Questions at the edge of a Cellulomonas lipid-transport-family protein

What stands out on this target's surface? An arginine near the end of a strand, with a proline just before it and a glycine just after. It carries a positive charge and can hydrogen-bond, yet its neighbors on the strands are mostly greasy valines and a leucine. A binder here has to satisfy both characters at once.

What is the target? It is a polyketide cyclase / dehydrase and lipid transport protein from Cellulomonas, and the sequence shown may be only one domain of it.

Target sequence: MGVPKETSASIEIPVNPDLAWRALTTAAGAPTEPPVWHLEHAAVTLDTFSPAEAAGGYGAWNGVEYRVSAHLVPRGARQTLVVLTAESDLEPHGIAGAARAARSRRQVRRDLEALAAAVGEQVARWSTTAG

What is set against it? A minibinder of 94 residues, whose helix 1 and strand 3 supply most of the contacts.

Starting binder sequence: SNPPSVSYEDGSLTVRMSMKNYSRMYEELSELFPNGEYYVQRGQLVIEAKIEDKDDVIRAAKKLLRILARAETGGNEELSELRRLVRALIRVLE

Predicted complex (target, then binder):
């Protein structure tokens, strides 16, 4: 049995953190009340956020609950690294529990990678439109 | 909250700090470690830089000390602790 790991995906984009925030919130879906990010395998209900800095919430993949966070890491005046992470507090029990946890991690990884890619695509669309 | 850290192992210098303090110094840190790997673990910003030459590590650590000193204001315990850790690393490497 391995140590539980934080699952992450990231993308570096050529915009400042304010624009990165707008790209993230646009790519994750329309703003709602409460704010919810709709991913392929889960919905993440946001409970904390600091615009241009970070967001956090909870989602469940394959019945496993994860604390999800996004961090906007400035790298330069027009360069931001967007880091998406998810960590589960659930301790799997037995072979079936471990298999469920492993599947949930694969789904989380896919969804975080897709969101990161969508953020990059949103920025690219703005660059060609602003053009 | 997790404490800051700095270590040098297997040719890699690793620096950990809060996102808040990283954000105060990001321009200088990015210039010091332009090819470093940046990621987030447990709410901390981590910079991992491959620096094989021990003299280059010492030089980078001394530059890091100057950056931390400029960013430190009275009462910033994290930056004070990180400065102490970087000084200790320099002593070990010299």
């Amino acid at each position: 049995m391995g140590v539980p790991k934080e699952t992450s995906a990231s993308i570096e984009i050529p915009v400042n953190p304010d624009l990165a925030w707008r790209a993230l919130t646009t790519a994750a879906g329309a703003p709602t009340e409460p704010p919810v990010w709709h991913l392929e395998h889960a919905a993440v209900t946001l409970d904390t956020f600091s615009p241009a800095e970070a967001a956090g919430g909870y989602g469940a993949w394959n019945g496993v609950e994860y604390r999800v966070s996004a961090h906007l890491v400035p790298r330069g005046a027009r360069q931001t690294l967007v880091v998406l992470t998810a960590e589960s507090d659930l301790e799997p029990h037995g072979i079936a529990g471990a298999a469920r946890a492993a599947r949930s991690r694969r789904q989380v990884r896919r969804d975080l990678e897709a969101l990161a890619a969508a953020v990059g695509e949103q920025v690219a669309r703005w660059s060609t439109t602003a053009g | 909250s997790n404490p800051p850290s700095v270590s040098y192992e297997d040719g890699s210098l690793t620096v950990r700090m809060s996102m808040k303090n990283y954000s105060r110094m990001y321009e200088e840190l990015s210039e010091l470690f332009p090819n470093g790997e940046y990621y987030v673990q447990r709410g901390q910003l981590v910079i991992e830089a491959k620096i094989e030459d021990k003299d280059d590590v010492i030089r980078a650590a001394k530059k890091l000390l100057r950056i931390l000193a400029r960013a430190e204001t009275g009462g910033n315990e994290e930056l004070s602790e990180l400065r102490r850790l970087v000084r200790a690393l320099i002593r070990v490497l010299e």

Where does each side meet the other? The arginine is the target's Arg75, flanked by Pro74 and Gly76. Nearby strands offer Val73, Leu81 and Val83, and a loop at the start of the chain brings Val3, Pro4 and Lys5. In the starting design, binder residues Tyr22, Tyr26 and Ser30 on helix 1 and Tyr38 on strand 3 gather around Pro74 and Arg75.

How far can the answers below be trusted? Both the complexes and the verdicts on binding are computed from models, not measured at the bench. Each mutation is judged against the best design up to that point, called the current lead.

1. The starting design is the first current lead. Its Tyr22, on helix 1, packs against the target's Val73 and Pro74 and hydrogen-bonds to the backbone of Pro74. Is Tyr22Ala affinity-enhancing, affinity-reducing or neutral? Affinity-reducing, by a large predicted margin, so the starting design stays in the lead. The model no longer places the binder with confidence, so there are no new contacts to read. Alanine has neither the ring nor the hydroxyl, and losing both probably costs the helix an important hold.

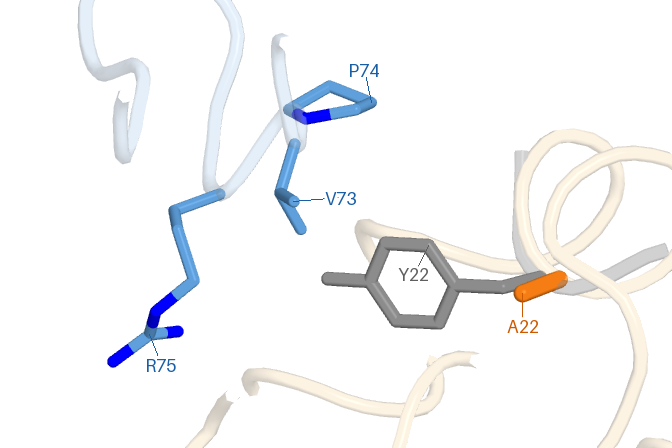
Close-up of Tyr22Ala, with the variant laid onto the earlier design's pose; the old side chain is gray, the new one orange, and the target's Val73, Pro74 and Arg75 blue. The close-ups each come from a single predicted structure, whose polar contacts are dashed; the text goes by what most predictions agree on, which may be fewer bonds.

2. Tyr39, on strand 3, has no steady contact with the target. How does Tyr39Trp affect the favorability of binding? It is predicted to go up, and the mutation is carried forward. Trp39 now packs on the target's Pro4 and Lys5. Elsewhere, the binder's Glu37 forms a salt bridge with Lys5 and Tyr38 reaches Val73 and Leu81, while Ser30 loses its hydrogen bond to the Arg75 side chain. A likely reason is size: the larger aromatic surface covers a loop that tyrosine leaves open.

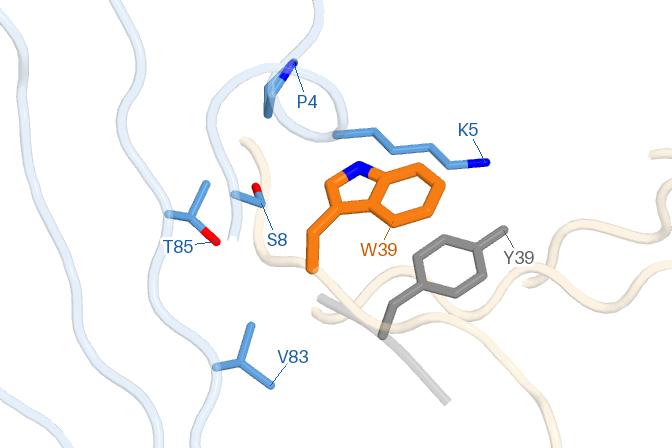
Close-up of Tyr39Trp with the target's Pro4, Lys5, Ser8, Val83 and Thr85.

3. In the current lead, Tyr26 on helix 1 packs on the target's Pro74, Arg75 and Gly76. Tyr26Trp: keep or toss? Keep; binding is predicted to improve, and this design takes over the lead. Trp26 rests on Arg75 and Gln79 and gives up Pro74 and Gly76. Around it, Ser23 gains a hydrogen bond to the backbone of Pro74, and Tyr22 trades its contacts with Pro74 for a hydrogen bond to Arg75. The broader ring may suit the long arginine side chain, though the neighbors' rearrangement could matter as much.

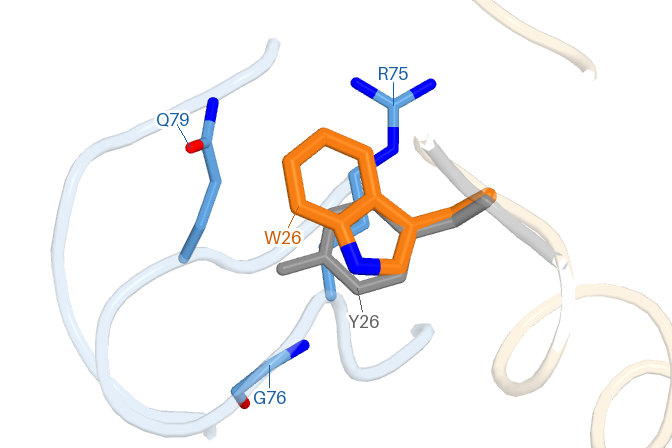
Close-up of Tyr26Trp, with the old binder laid onto the new pose, beside the target's Arg75, Gly76 and Gln79.

4. Gln41, on strand 3, only grazes the target's Pro4 and Glu87. If we make Gln41Phe, do we lose affinity? No, a large gain is predicted, and the mutation joins the current lead. Phe41 packs on Val3 and Pro4, the binder's Arg16 also comes to rest on Val3, and Tyr22 now packs on Arg75 instead of hydrogen-bonding to it. The likely reason is polarity: a nonpolar ring suits a valine and a proline better than an amide does.

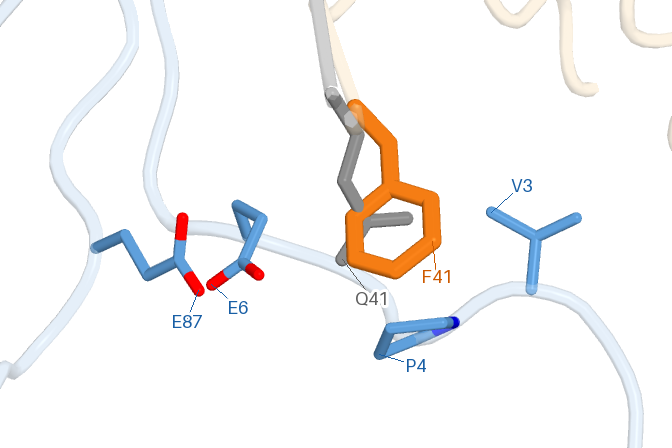
Close-up of Gln41Phe with the target's Val3, Pro4, Glu6 and Glu87.

5. Ser30, on helix 1, now makes only slight contact with Arg75. Is Ser30Ala affinity-enhancing, affinity-reducing or neutral? Affinity-reducing, and strongly so by prediction; the lead is unchanged. Ala30 itself packs on Arg75, but the whole binder settles differently: Arg16 leaves Val3, Met19 leaves Val73 and Tyr22 leaves Arg75. The contact at position 30 does not explain so large a loss. The shifted pose goes with it, but why one missing hydroxyl would cause that is unclear.

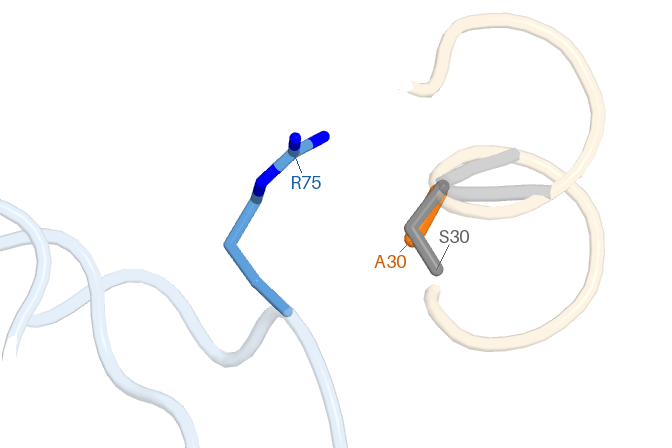
Close-up of Ser30Ala, with the old binder laid onto the new pose, beside the target's Arg75.

6. Phe41 packs on Val3 and Pro4 in the current lead. How does Phe41Trp affect the favorability of binding? It is predicted to go down sharply, so phenylalanine is retained. Trp41 merely brushes Pro4 and Glu87, and contacts are also lost from Arg16 to Val3, Trp26 to Gln79 and Trp39 to Glu6. Tryptophan is probably too bulky to settle where phenylalanine does.

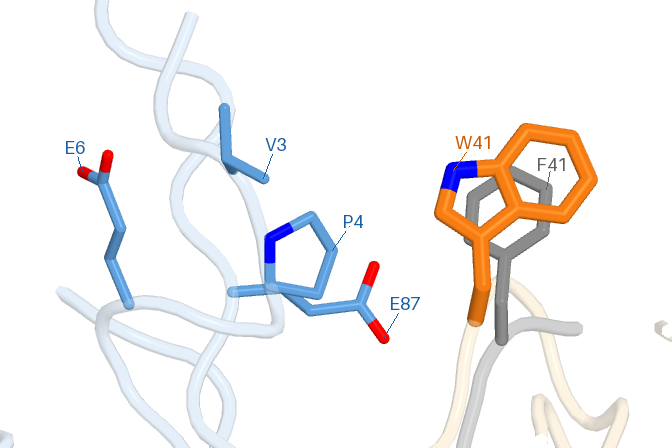
Close-up of Phe41Trp with the target's Val3, Pro4, Glu6 and Glu87.

7. Thr14, on strand 2, sits at the margin, with a faint contact to Val3. Thr14Ile: keep or toss? Either; predicted binding is about the same, and the current lead keeps its threonine. Ile14 touches Val3 just as faintly. The added greasy surface probably has too little of the target within reach to matter.

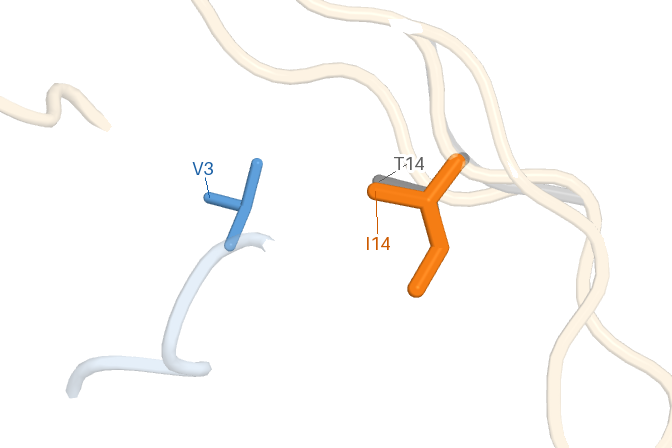
Close-up of Thr14Ile with the target's Val3.

8. Trp39 packs on Pro4, Lys5 and Glu6 and hydrogen-bonds to the backbone of Pro4. If we make Trp39Tyr, do we lose affinity? Yes, a large drop is predicted, and tryptophan stays in the lead. Tyr39 hydrogen-bonds to the backbone of Gly2 instead, and the binder shifts: Tyr22 and Trp26 move onto Pro74, while Tyr22 leaves Arg75 and Leu81. One hydrogen bond replaces another, so the smaller ring's lost packing is the likelier cause.

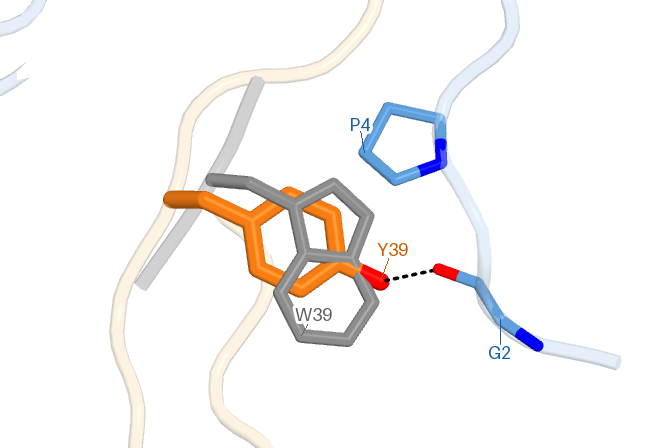
Close-up of Trp39Tyr, with the old binder laid onto the new pose, beside the target's Gly2 and Pro4.

9. Ser23, on helix 1, hydrogen-bonds to the backbone of Pro74. Is Ser23Ile affinity-enhancing, affinity-reducing or neutral? Affinity-reducing, again by a large predicted margin, and the current lead stands. Ile23 packs on the target's Glu53 in a shifted pose, with Tyr22 gone from Arg75 and Leu81 and Arg16 gone from Val3. Isoleucine cannot make the serine's hydrogen bond, and its greasy side chain is a poor partner for a charged glutamate.

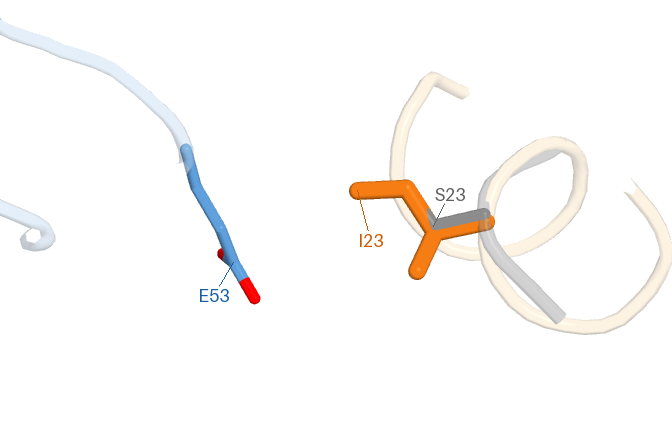
Close-up of Ser23Ile, with the old binder laid onto the new pose, beside the target's Glu53.

10. Glu48, on strand 4, packs on Lys5 and forms a salt bridge with it. How does Glu48Arg affect the favorability of binding? It is predicted to be essentially unaffected, and the lead keeps its glutamate. This is surprising, since Arg48 places a positive charge near the positive Lys5. The contacts do not explain the tolerance; perhaps the salt bridge adds little at this spot.

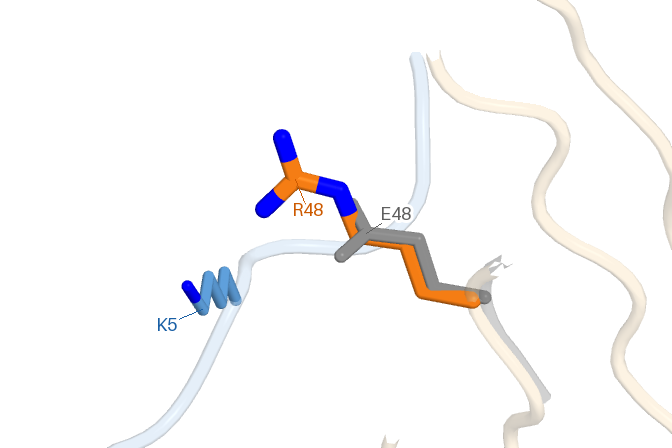
Close-up of Glu48Arg with the target's Lys5.

11. Tyr38, on strand 3, packs on Ser10, Leu81 and Val83, and its backbone hydrogen-bonds to Ser8. Tyr38Arg: keep or toss? Toss; binding is predicted to worsen greatly, and the current lead holds. The model finds no reliable placement for this variant, so its contacts cannot be compared. A charged side chain facing a leucine and a valine, in place of an aromatic ring, is a plausible cause.

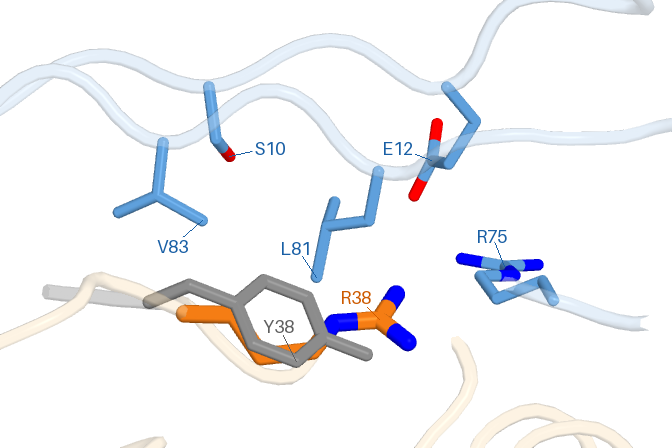
Close-up of Tyr38Arg, with the variant laid onto the earlier design's pose, beside the target's Ser10, Glu12, Arg75, Leu81 and Val83.

12. Tyr22 now packs on Val73, Arg75 and Leu81. If we make Tyr22Arg, do we lose affinity? Yes, heavily by prediction, and tyrosine remains in the lead. Once more the binder has no dependable pose. Arginine is large but lacks the aromatic ring, and it would bring a second positive charge toward Arg75. With Tyr22Ala also failing in the models, the ring itself seems to matter.

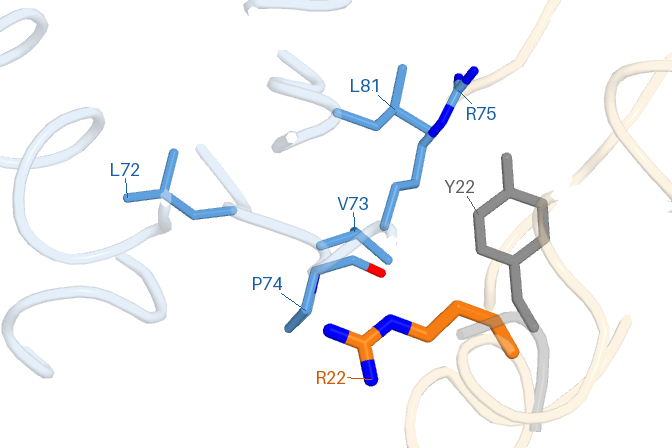
Close-up of Tyr22Arg, with the variant laid onto the earlier design's pose, beside the target's Leu72, Val73, Pro74, Arg75 and Leu81.

13. Back at position 41, phenylalanine covers Val3 and Pro4. Is Phe41Thr affinity-enhancing, affinity-reducing or neutral? Affinity-reducing, with a large predicted loss; the lead does not change. Thr41 scarcely meets Glu87 and misses both of the old partners. Arg16 also leaves Val3, and the hydrogen bonds from Tyr38 to Ser8 and from Trp39 to Pro4 disappear. Threonine is probably too small and too polar to cover the patch.

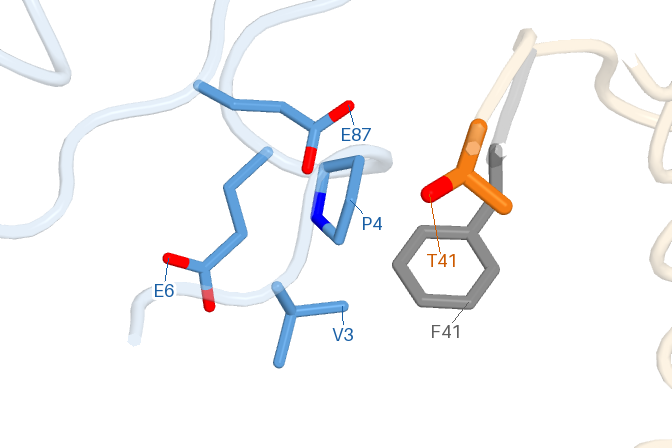
Close-up of Phe41Thr with the target's Val3, Pro4, Glu6 and Glu87.

14. Arg16, on strand 2, packs on Val3. How does Arg16Ala affect the favorability of binding? No real change is predicted, and the current lead keeps its arginine. Ala16 has little contact with Val3, while the binder's Glu37 picks up a salt bridge with the target's Arg109. The arginine's packing on Val3 therefore seems dispensable, perhaps because Phe41 already covers that valine.

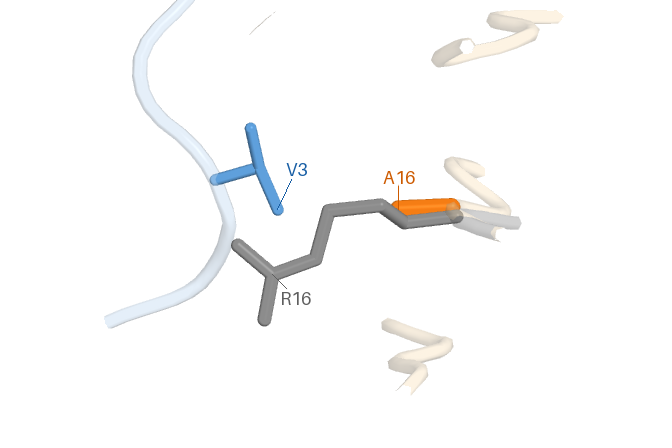
Close-up of Arg16Ala with the target's Val3.

15. Phe41 is still on Val3 and Pro4. Phe41Tyr: keep or toss? Toss; binding is predicted to worsen, plainly though not drastically, and phenylalanine stays. Tyr41 keeps both contacts, and the binder's Glu9 even gains a hydrogen bond to the backbone of Gly2, but Tyr22 loses Leu81. The added hydroxyl may be unwelcome in a nonpolar spot.

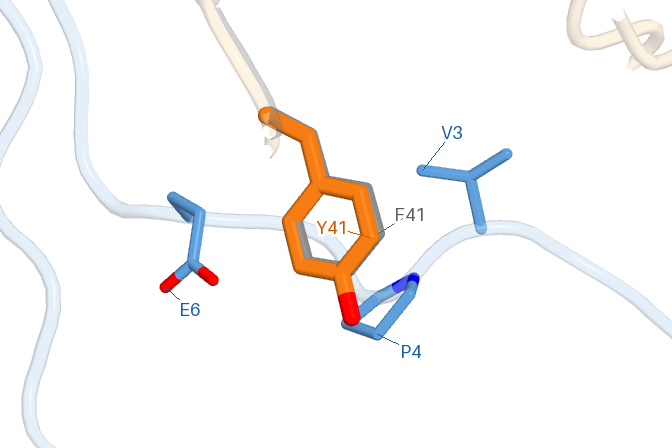
Close-up of Phe41Tyr with the target's Val3, Pro4 and Glu6.

16. The same ring can also be removed altogether. If we make Phe41Ala, do we lose affinity? Yes, a large loss is predicted, and the current lead survives. Ala41 hardly reaches Glu87 and no longer covers Val3 or Pro4. Tyr22 and Tyr38 gain hydrogen bonds to Arg75, but these do not make up for it. Alanine is nonpolar, so the missing size is the likely problem.

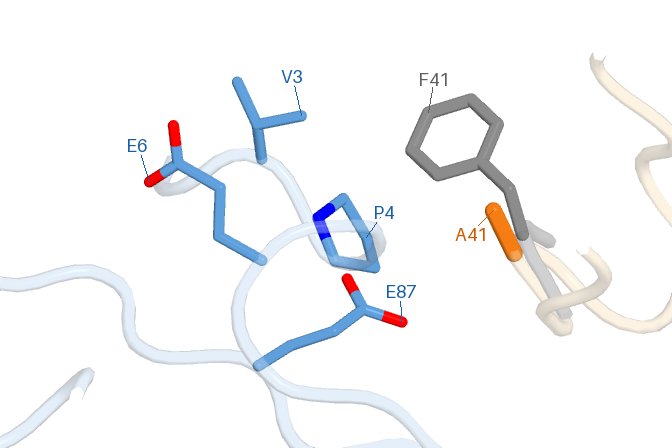
Close-up of Phe41Ala with the target's Val3, Pro4, Glu6 and Glu87.

Which design ends up best? The one carrying Tyr39Trp, Tyr26Trp and Gln41Phe, predicted to bind far better than the starting design.

Final binder sequence: SNPPSVSYEDGSLTVRMSMKNYSRMWEELSELFPNGEYWVFRGQLVIEAKIEDKDDVIRAAKKLLRILARAETGGNEELSELRRLVRALIRVLE

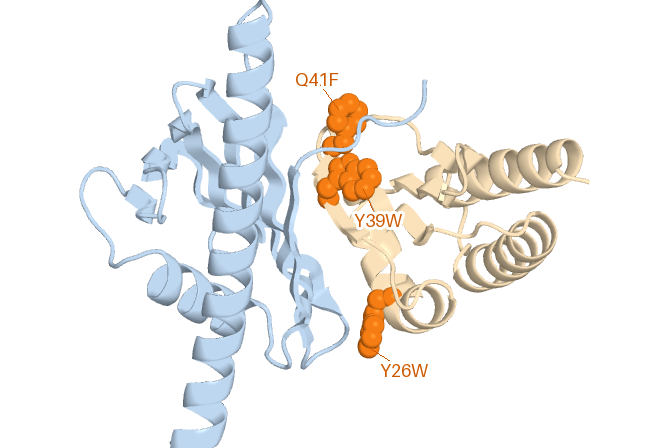
The whole final complex, with the target pale blue, the binder pale orange, and the side chains that differ from the start shown as orange spheres.

What does this target want from a binder? The predictions favor aromatic side chains at a few key positions. On strand 3, position 41 should carry phenylalanine over Val3 and Pro4: glutamine, threonine and alanine cover them poorly, tryptophan loses its place, and tyrosine is the mildest compromise. Position 39 favors tryptophan over tyrosine, against Pro4 and Lys5. Position 38 favors tyrosine over arginine beside Leu81 and Val83.

And on helix 1? Position 22 favors tyrosine, since both alanine and arginine fail in the models. Tryptophan at 26 looks better than tyrosine beside Arg75, on the strength of one comparison. Small polar residues matter too: serine at 23 reaches the backbone of Pro74, and serine at 30 is worth keeping even though its contacts do not show why.

What should be avoided, and where is there freedom? The predictions advise against arginine at 22 or 38, a greasy branched residue at 23, and anything small or polar at 41. Positions 14, 16 and 48 tolerate the one change tried at each, so they look like places to adjust other properties rather than to seek affinity.